# Substitutions in a minibinder against UPF0340 protein BN810_00511

The target was BN810_00511, a UPF0340 protein from Bacillota, and the sequence used may represent one domain of it. The modelled binding site consisted mainly of strands and loops.

Target sequence: MDLKEQIKNSLFEIIELSKIKKGQILLIGCSTSEVSGFKIGSHSAEDVGYELAQTALDILNEKGIYIAAQCCEHLNRAVVVSREAISKFNLEEVNVVPWLKGGGSFATATYKLLGDDAAVVETIKADAGLDIGAVMIGMRLKEVAVPVRLKNNKIGEAAVSGARVRPKFIGGERAKYNEDLK

Starting minibinder, 74 residues: GPSVTEKMIMNFEMIFNSMLKSIPEKQSREELDTLLGMIRDQAKNSKDPKDKEMFIKAAEELKKDFEEIIKAMH

The two are predicted to dock like this:
Amino acid sequence: MDLKEQIKNSLFEIIELSKIKKGQILLIGCSTSEVSGFKIGSHSAEDVGYELAQTALDILNEKGIYIAAQCCEHLNRAVVVSREAISKFNLEEVNVVPWLKGGGSFATATYKLLGDDAAVVETIKADAGLDIGAVMIGMRLKEVAVPVRLKNNKIGEAAVSGARVRPKFIGGERAKYNEDLK
Amino acid sequence: GPSVTEKMIMNFEMIFNSMLKSIPEKQSREELDTLLGMIRDQAKNSKDPKDKEMFIKAAEELKKDFEEIIKAMH
Repeated sequence: MDLKEQIKNSLFEIIELSKIKKGQILLIGCSTSEVSGFKIGSHSAEDVGYELAQTALDILNEKGIYIAAQCCEHLNRAVVVSREAISKFNLEEVNVVPWLKGGGSFATATYKLLGDDAAVVETIKADAGLDIGAVMIGMRLKEVAVPVRLKNNKIGEAAVSGARVRPKFIGGERAKYNEDLK
Repeated sequence: GPSVTEKMIMNFEMIFNSMLKSIPEKQSREELDTLLGMIRDQAKNSKDPKDKEMFIKAAEELKKDFEEIIKAMH
């Protein structure tokens, strides 16, 4: 199972289809138990989470996109971000440290990988999202979140879905709209 | 708690409700078609007949809800 290549392909696809730009935020929610399924052989949940988080962070850093890693429901789906993101987006830091039994493997690994720059916020309004294993990312996206159908829609055993964000349409039947913002 | 399938359906419903906040009809129909396609992909990939039927029913109900909303706006 080449999980690194699978998440890489899903990330490149959502970045392209969402038109997310440098300096924006990509939300990733990931269930490593869904990625692994019942096929546990040579990989622990911790190792899977770390590999996926490291790959995602490397790609997003290279493209200048801020990562937002959603925790599990045990931490109210709080979001791991960098301290730079706190300052840039005027976020309010909360006090919790994700770990394997409280936050999920992907978010915990992201927190470790960010090191001294790691922070957690209660919520965020991200510009696009990747949902790996049906972990419900919609509450962490800007309005209006719309679906993105991915060709690269599986990582391990986990179903992968994408979401992008577009500006809200306003006005009535006489309004005109910018086609590039749809 | 809810099953993986139920969580997927809840997520699709959340996206559907977000889409309803913005309605030029053509744009909304394109986004609905994308969402229905994603739900039908899950039905196609489901091995459990109960899960497959849940996805099919969810897609049908969302399509019906959308058409009723559009009618009510005219």

Nothing here was measured experimentally; both structures and binding effects were computed. Each round tested one substitution in the baseline, the best design up to that point. The starting design could not be placed reliably on the target.

## The second helix and its neighbour

Round 1 changed Glu31 to Thr in the binder's second helix, where no contacts could yet be assigned. After the substitution, predicted affinity was about the same. The placement remained uncertain, so the comparison said little about this position, and Glu31 stayed.

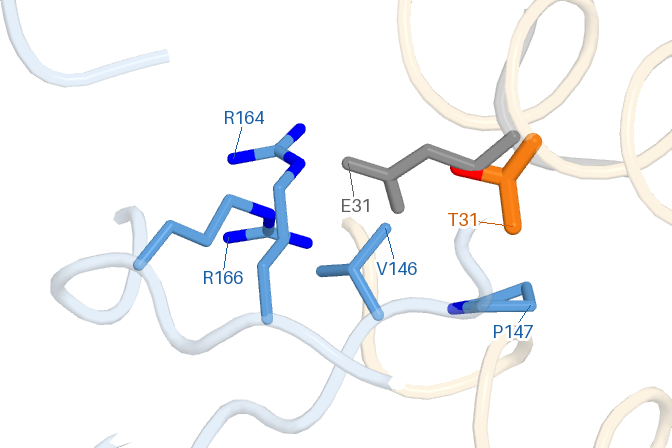
Binder Glu31 to Thr, with the old side chain gray, the new one orange, and target Val146, Pro147, Arg164 and Arg166 blue. Only one of the repeated predictions is pictured each time, with dashes for its possible hydrogen bonds; the discussion ignores those that don't recur across predictions.

Round 2 changed Lys44 to Asp farther along that helix, again with no assignable contacts beforehand. The prediction marked it as affinity-enhancing, and it entered the baseline. The binder now had a defined placement, although Asp44 made no consistent contact with the target. The charge reversal may have improved longer-range electrostatics, but direct contacts did not explain the gain.

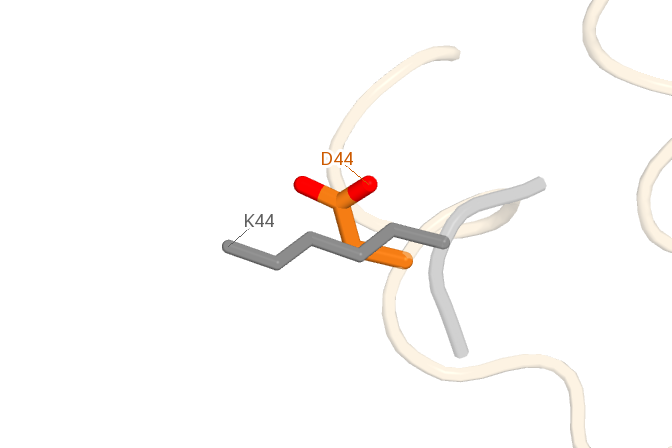
Binder Lys44 to Asp, with no target residue near enough to draw.

Round 3 changed neighbouring Asn45, which grazed target Asn153, to Asp. With this substitution, the binder was expected to track the baseline closely. Asp45 had no lasting partner, and binder Met19 lost contact with target Pro147. The light Asn45 contact apparently mattered little at this stage, and the baseline stood.

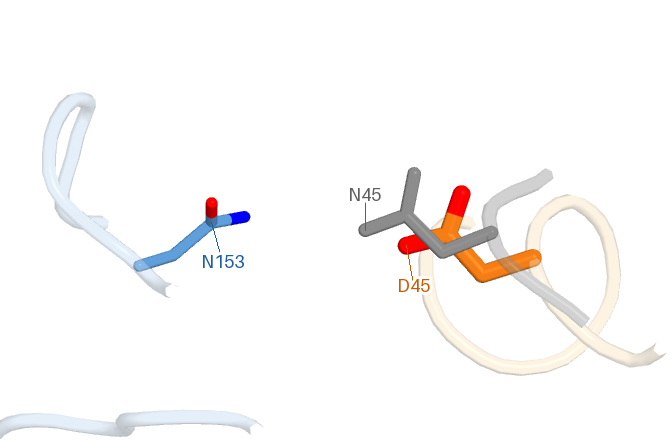
Binder Asn45 to Asp beside target Asn153.

Round 4 changed Ser18 to Asn in the first helix, where the serine hydrogen-bonded to the backbone of target Ala145. In the modelled complex this was an affinity-neutral change, and it was not kept. Asn18 only brushed target Val144. Binder Met14, Ile15 and Met19 also lost contacts, perhaps offset by new packing of binder Thr34 against target Val148.

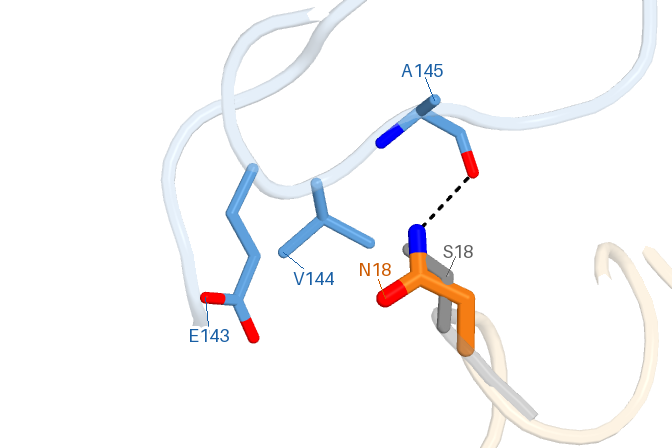
Binder Ser18 to Asn near target Glu143, Val144 and Ala145.

Round 5 changed Glu31 to Gln. In the baseline, this glutamate lay against target Val146 and Arg166 and formed salt bridges with Arg164 and Arg166. Predicted affinity was lower afterwards, so Glu31 stayed. The variant had no reliable placement. Glutamine has nearly the shape of glutamate but is neutral, suggesting that the arginines favored a negative charge here.

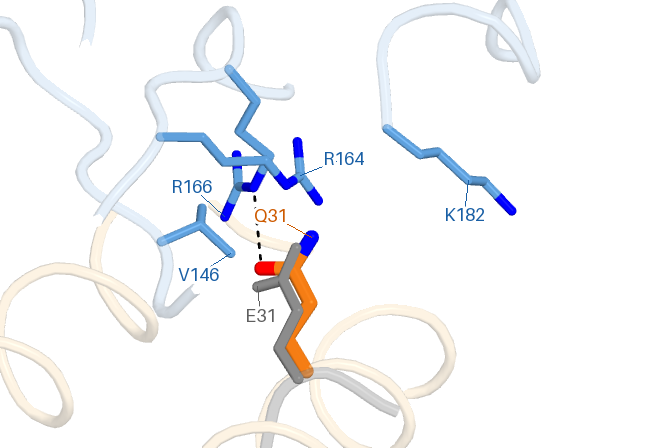
Binder Glu31 to Gln with target Val146, Arg164, Arg166 and Lys182.

## The helix faces along the target's strands and loops

Round 6 changed first-helix Met14, which rested against target Gly138, to Phe. The computed verdict was affinity-neutral, and Met14 remained. The ring reached target Met139 as well as Gly138, but the extra nonpolar contact seemed to add little.

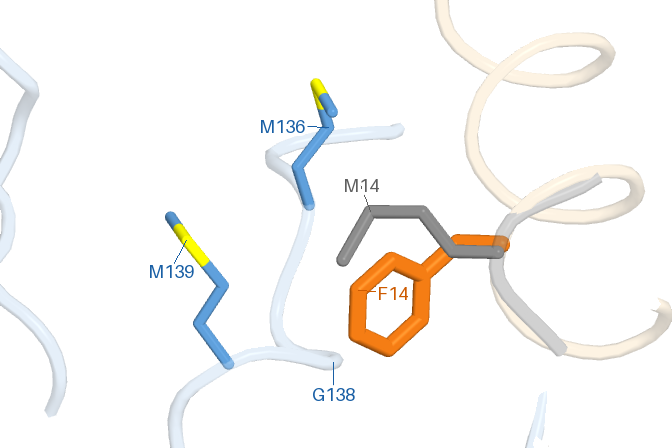
Binder Met14 to Phe near target Met136, Gly138 and Met139.

Round 7 changed second-helix Leu35, which sat against target Pro147, to Glu. Carrying this substitution, the binder was predicted to underperform the baseline, and it was set aside. Its position on the target became uncertain. A likely cause was the cost of stripping water from a carboxylate beside the nonpolar proline ring.

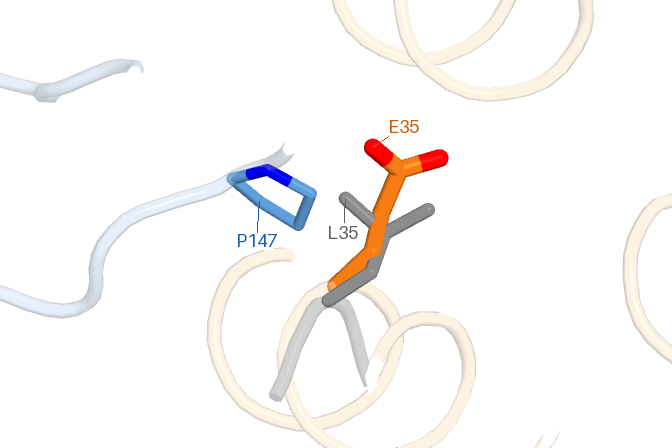
Binder Leu35 to Glu beside target Pro147.

Round 8 changed Gln42 to Lys in the second helix, where the glutamine made glancing contact with target Ala159. For the modelled complex this was a strongly affinity-reducing change, and it was dropped. No dependable placement remained. Added positive charge may have been unfavorable near the target's basic residues, in line with round 2, but the faint original contact could not explain so large a loss.

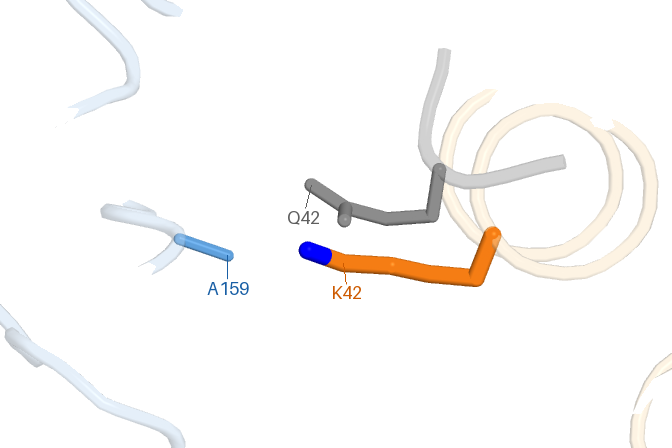
Binder Gln42 to Lys beside target Ala159.

Round 9 changed Met19 to Trp in the first helix. The methionine contacted target Pro147, and its backbone hydrogen-bonded to target Arg166. Predicted affinity afterwards was essentially unchanged, and Met19 stayed. Trp19 covered target Val146 and Pro147, and binder Met38 reached target Ser161. However, the Arg166 bond disappeared and binder Lys21 and Ile23 lost packing, so gains and losses may have cancelled.

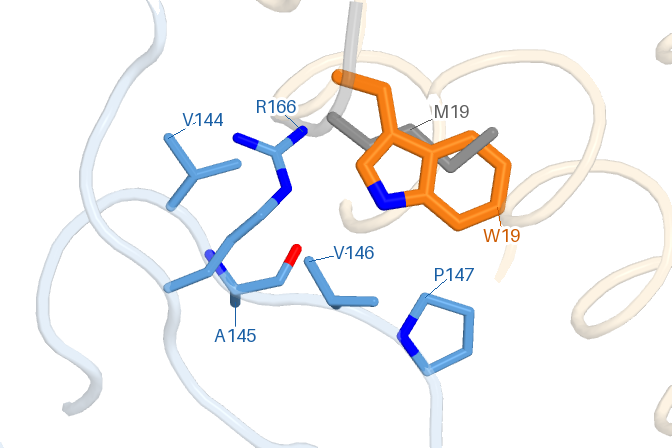
Binder Met19 to Trp with target Val144, Ala145, Val146, Pro147 and Arg166.

Round 10 changed Met14, still against target Gly138, to Gln. This too was classed as affinity-neutral in the prediction and was not adopted. Gln14 only skimmed target Met136, Gly138 and Met139. With both aromatic and polar replacements tolerated, position 14 appeared to be undemanding.

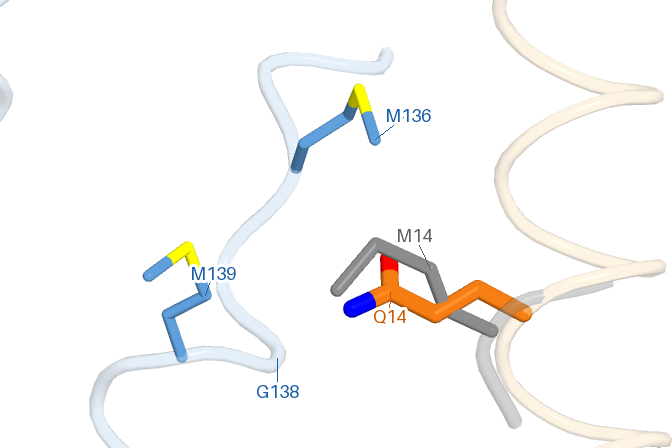
Binder Met14 to Gln near target Met136, Gly138 and Met139.

Round 11 changed second-helix Thr34, which touched target Pro147, to Ile. With isoleucine included, the binder was expected to bind about as well as the baseline, which was retained. Ile34 kept the proline contact, while binder Ile23 lost contact with target Arg166. Threonine and isoleucine both branch at the beta carbon and probably presented similar surfaces.

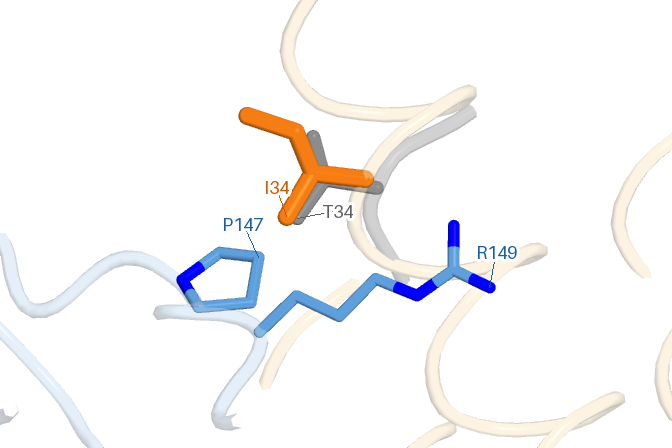
Binder Thr34 to Ile near target Pro147 and Arg149.

Round 12 changed Met38 to Thr, one helical turn farther on, where the methionine lay across target Pro147, Val148 and Arg149. In the modelled complex this was an affinity-enhancing change, and it joined Asp44 in the baseline. Thr38 hydrogen-bonded to the backbone of target Val148. Binder Thr34 gained packing against target Val148 and Arg149, and binder Asn45 hydrogen-bonded to target Asn153, although binder Lys21 lost its packing with target Glu143. The shorter side chain probably let the helix settle closer while its hydroxyl satisfied an exposed backbone group.

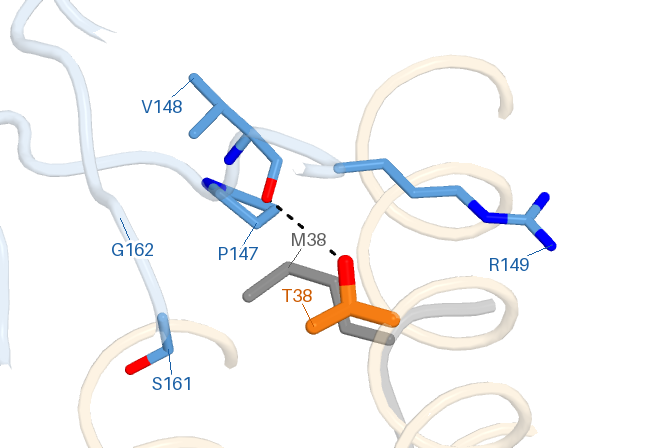
Binder Met38 to Thr with target Pro147, Val148, Arg149, Ser161 and Gly162.

## The ends of the first helix

Round 13 changed Val4 to Pro near the start of the first helix, where the valine lightly touched target Glu34 and Ala134. After the substitution, computed affinity was about the same, and Val4 stayed. Pro4 rested against target Glu34. Proline is often tolerated in a helix's first turn, which may explain the absence of a penalty.

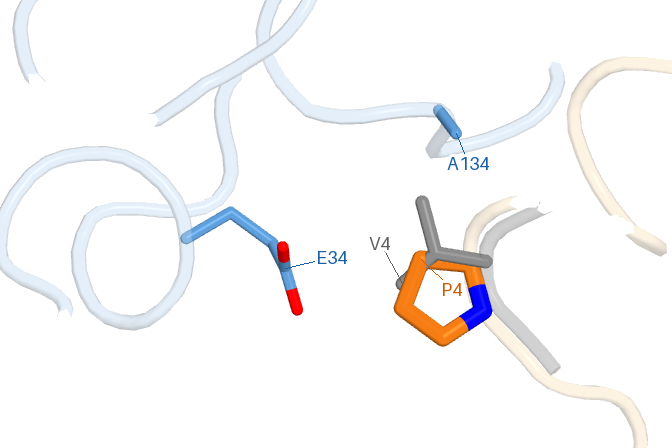
Binder Val4 to Pro near target Glu34 and Ala134.

Round 14 changed Pro24 to Asn in the loop after that helix, where the proline contacted target Phe169 and Tyr177. The prediction marked it as strongly affinity-enhancing, and it was carried forward with Thr38 and Asp44. Asn24 kept only the Phe169 contact, but binder Ser18 and Lys21 gained packing against target Ala145 and Glu143, respectively. Target Arg166 now hydrogen-bonded to the backbone of binder Ser22 instead of Met19. Binder Glu31 lost its salt bridge to target Arg164, and binder Lys47 was no longer close to the like-charged target Lys154. A more flexible loop plausibly allowed a better fit across the interface.

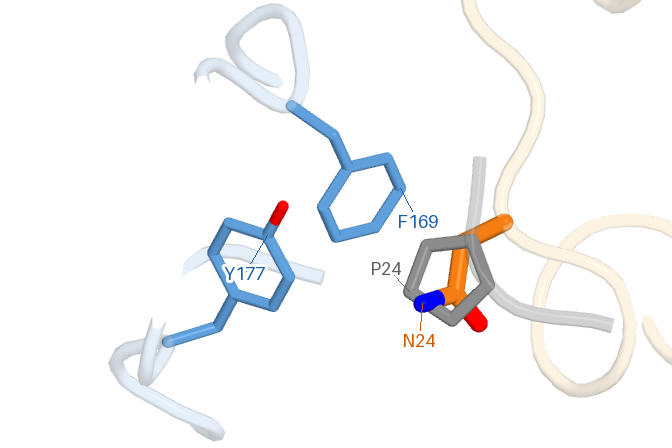
Binder Pro24 to Asn beside target Phe169 and Tyr177.

## The surfaces facing target Pro147 and Met136

Round 15 changed binder Glu31 to Pro. The glutamate lay against target Val146, Pro147 and Arg166, forming a salt bridge with the last. With proline present, the binder was predicted to fall far below the baseline, so Glu31 stayed. The variant could not be placed with confidence. Proline removed the charge and probably also distorted the helix, since it cannot donate a backbone hydrogen bond.

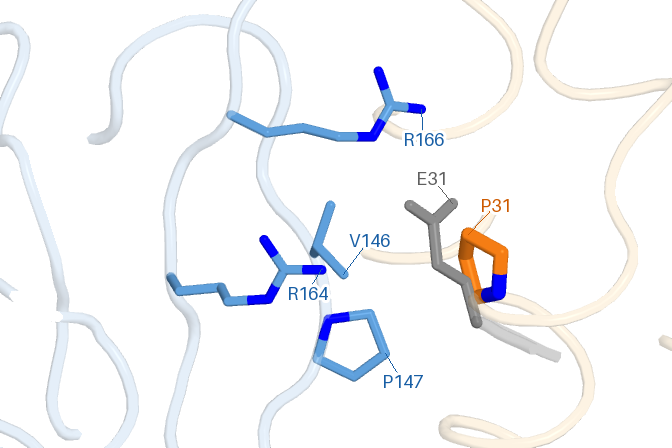
Binder Glu31 to Pro with target Val146, Pro147, Arg164 and Arg166.

Round 16 changed binder Leu35, still against target Pro147, to Ser. For the computed complex this was an affinity-reducing change, and it was not kept. Ser35 still contacted the proline. Binder Ile15, Met19 and Glu31 gained interactions with target Ala163, Ala145 and Arg164, respectively, while binder Asn45 lost its hydrogen bond to target Asn153. Together with round 7, this suggested that the position needed a sizeable hydrophobic side chain, which extra contacts elsewhere did not make up for.

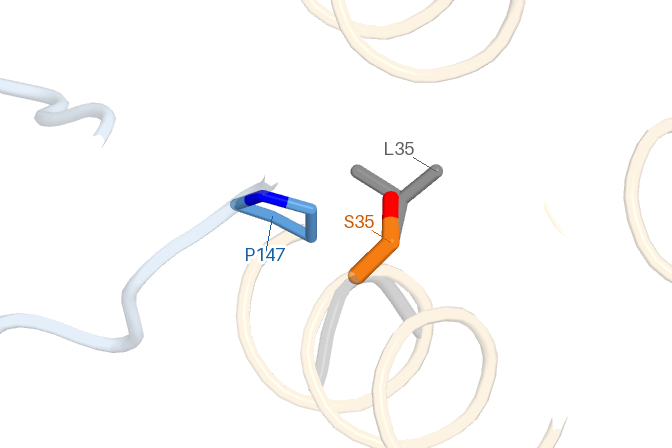
Binder Leu35 to Ser beside target Pro147.

Round 17 changed first-helix Met10, which leaned on target Met136, to Val. Predicted affinity afterwards was about the same, and Met10 remained. The shorter valine scarcely reached Met136, implying that this packing contributed little.

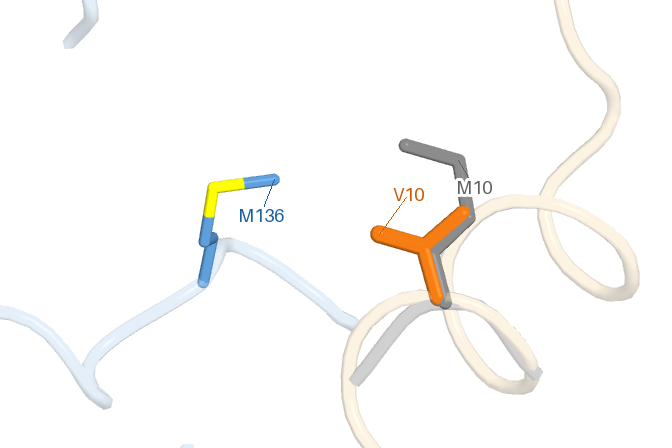
Binder Met10 to Val beside target Met136.

## The whole interface

The best design came from round 14 and combined Pro24 to Asn, Met38 to Thr and Lys44 to Asp. It was predicted to bind far better than the start, with a confidently modelled interface.

Final sequence: GPSVTEKMIMNFEMIFNSMLKSINEKQSREELDTLLGTIRDQADNSKDPKDKEMFIKAAEELKKDFEEIIKAMH

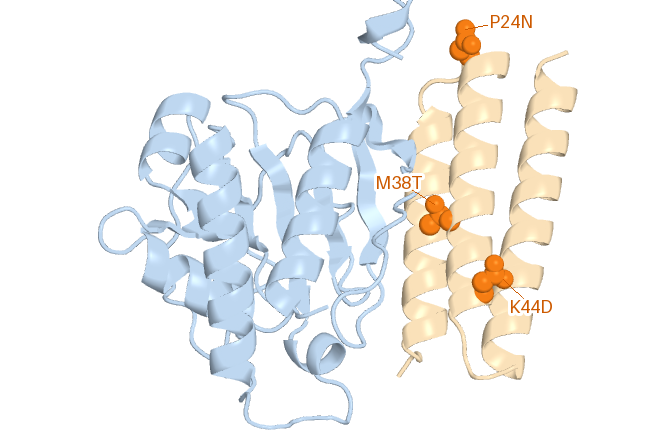
The final complex, with the target pale blue, the binder pale orange and the side chains that differ from the start as orange spheres.

The predictions favored a binder that covered target Val146 and Pro147 with nonpolar surface, supplied by Ile15, Met19, Thr34 and Leu35. Positions 19 and 34 accepted other hydrophobic side chains, whereas Leu35 tolerated neither Glu nor Ser. Beside that patch, they favored an acidic residue at binder position 31, facing target Arg166, and a small hydrogen-bonding residue at 38, facing the backbone of target Val148. They also preferred Asn to Pro at loop position 24, and Asp to Lys at 44.

Polar contacts completed the modelled interface. Binder Lys21 and Asp41 formed salt bridges with target Glu143 and Arg149, while binder Asn11 and Asn45 hydrogen-bonded to target Asp131 and Asn153, although no round isolated the value of these bonds. The substitutions tried at binder positions 4, 10, 14 and 18 made little difference. The changes to avoid, according to the predictions, were loss of the charge or introduction of proline at 31, a polar residue at 35, and lysine at 42.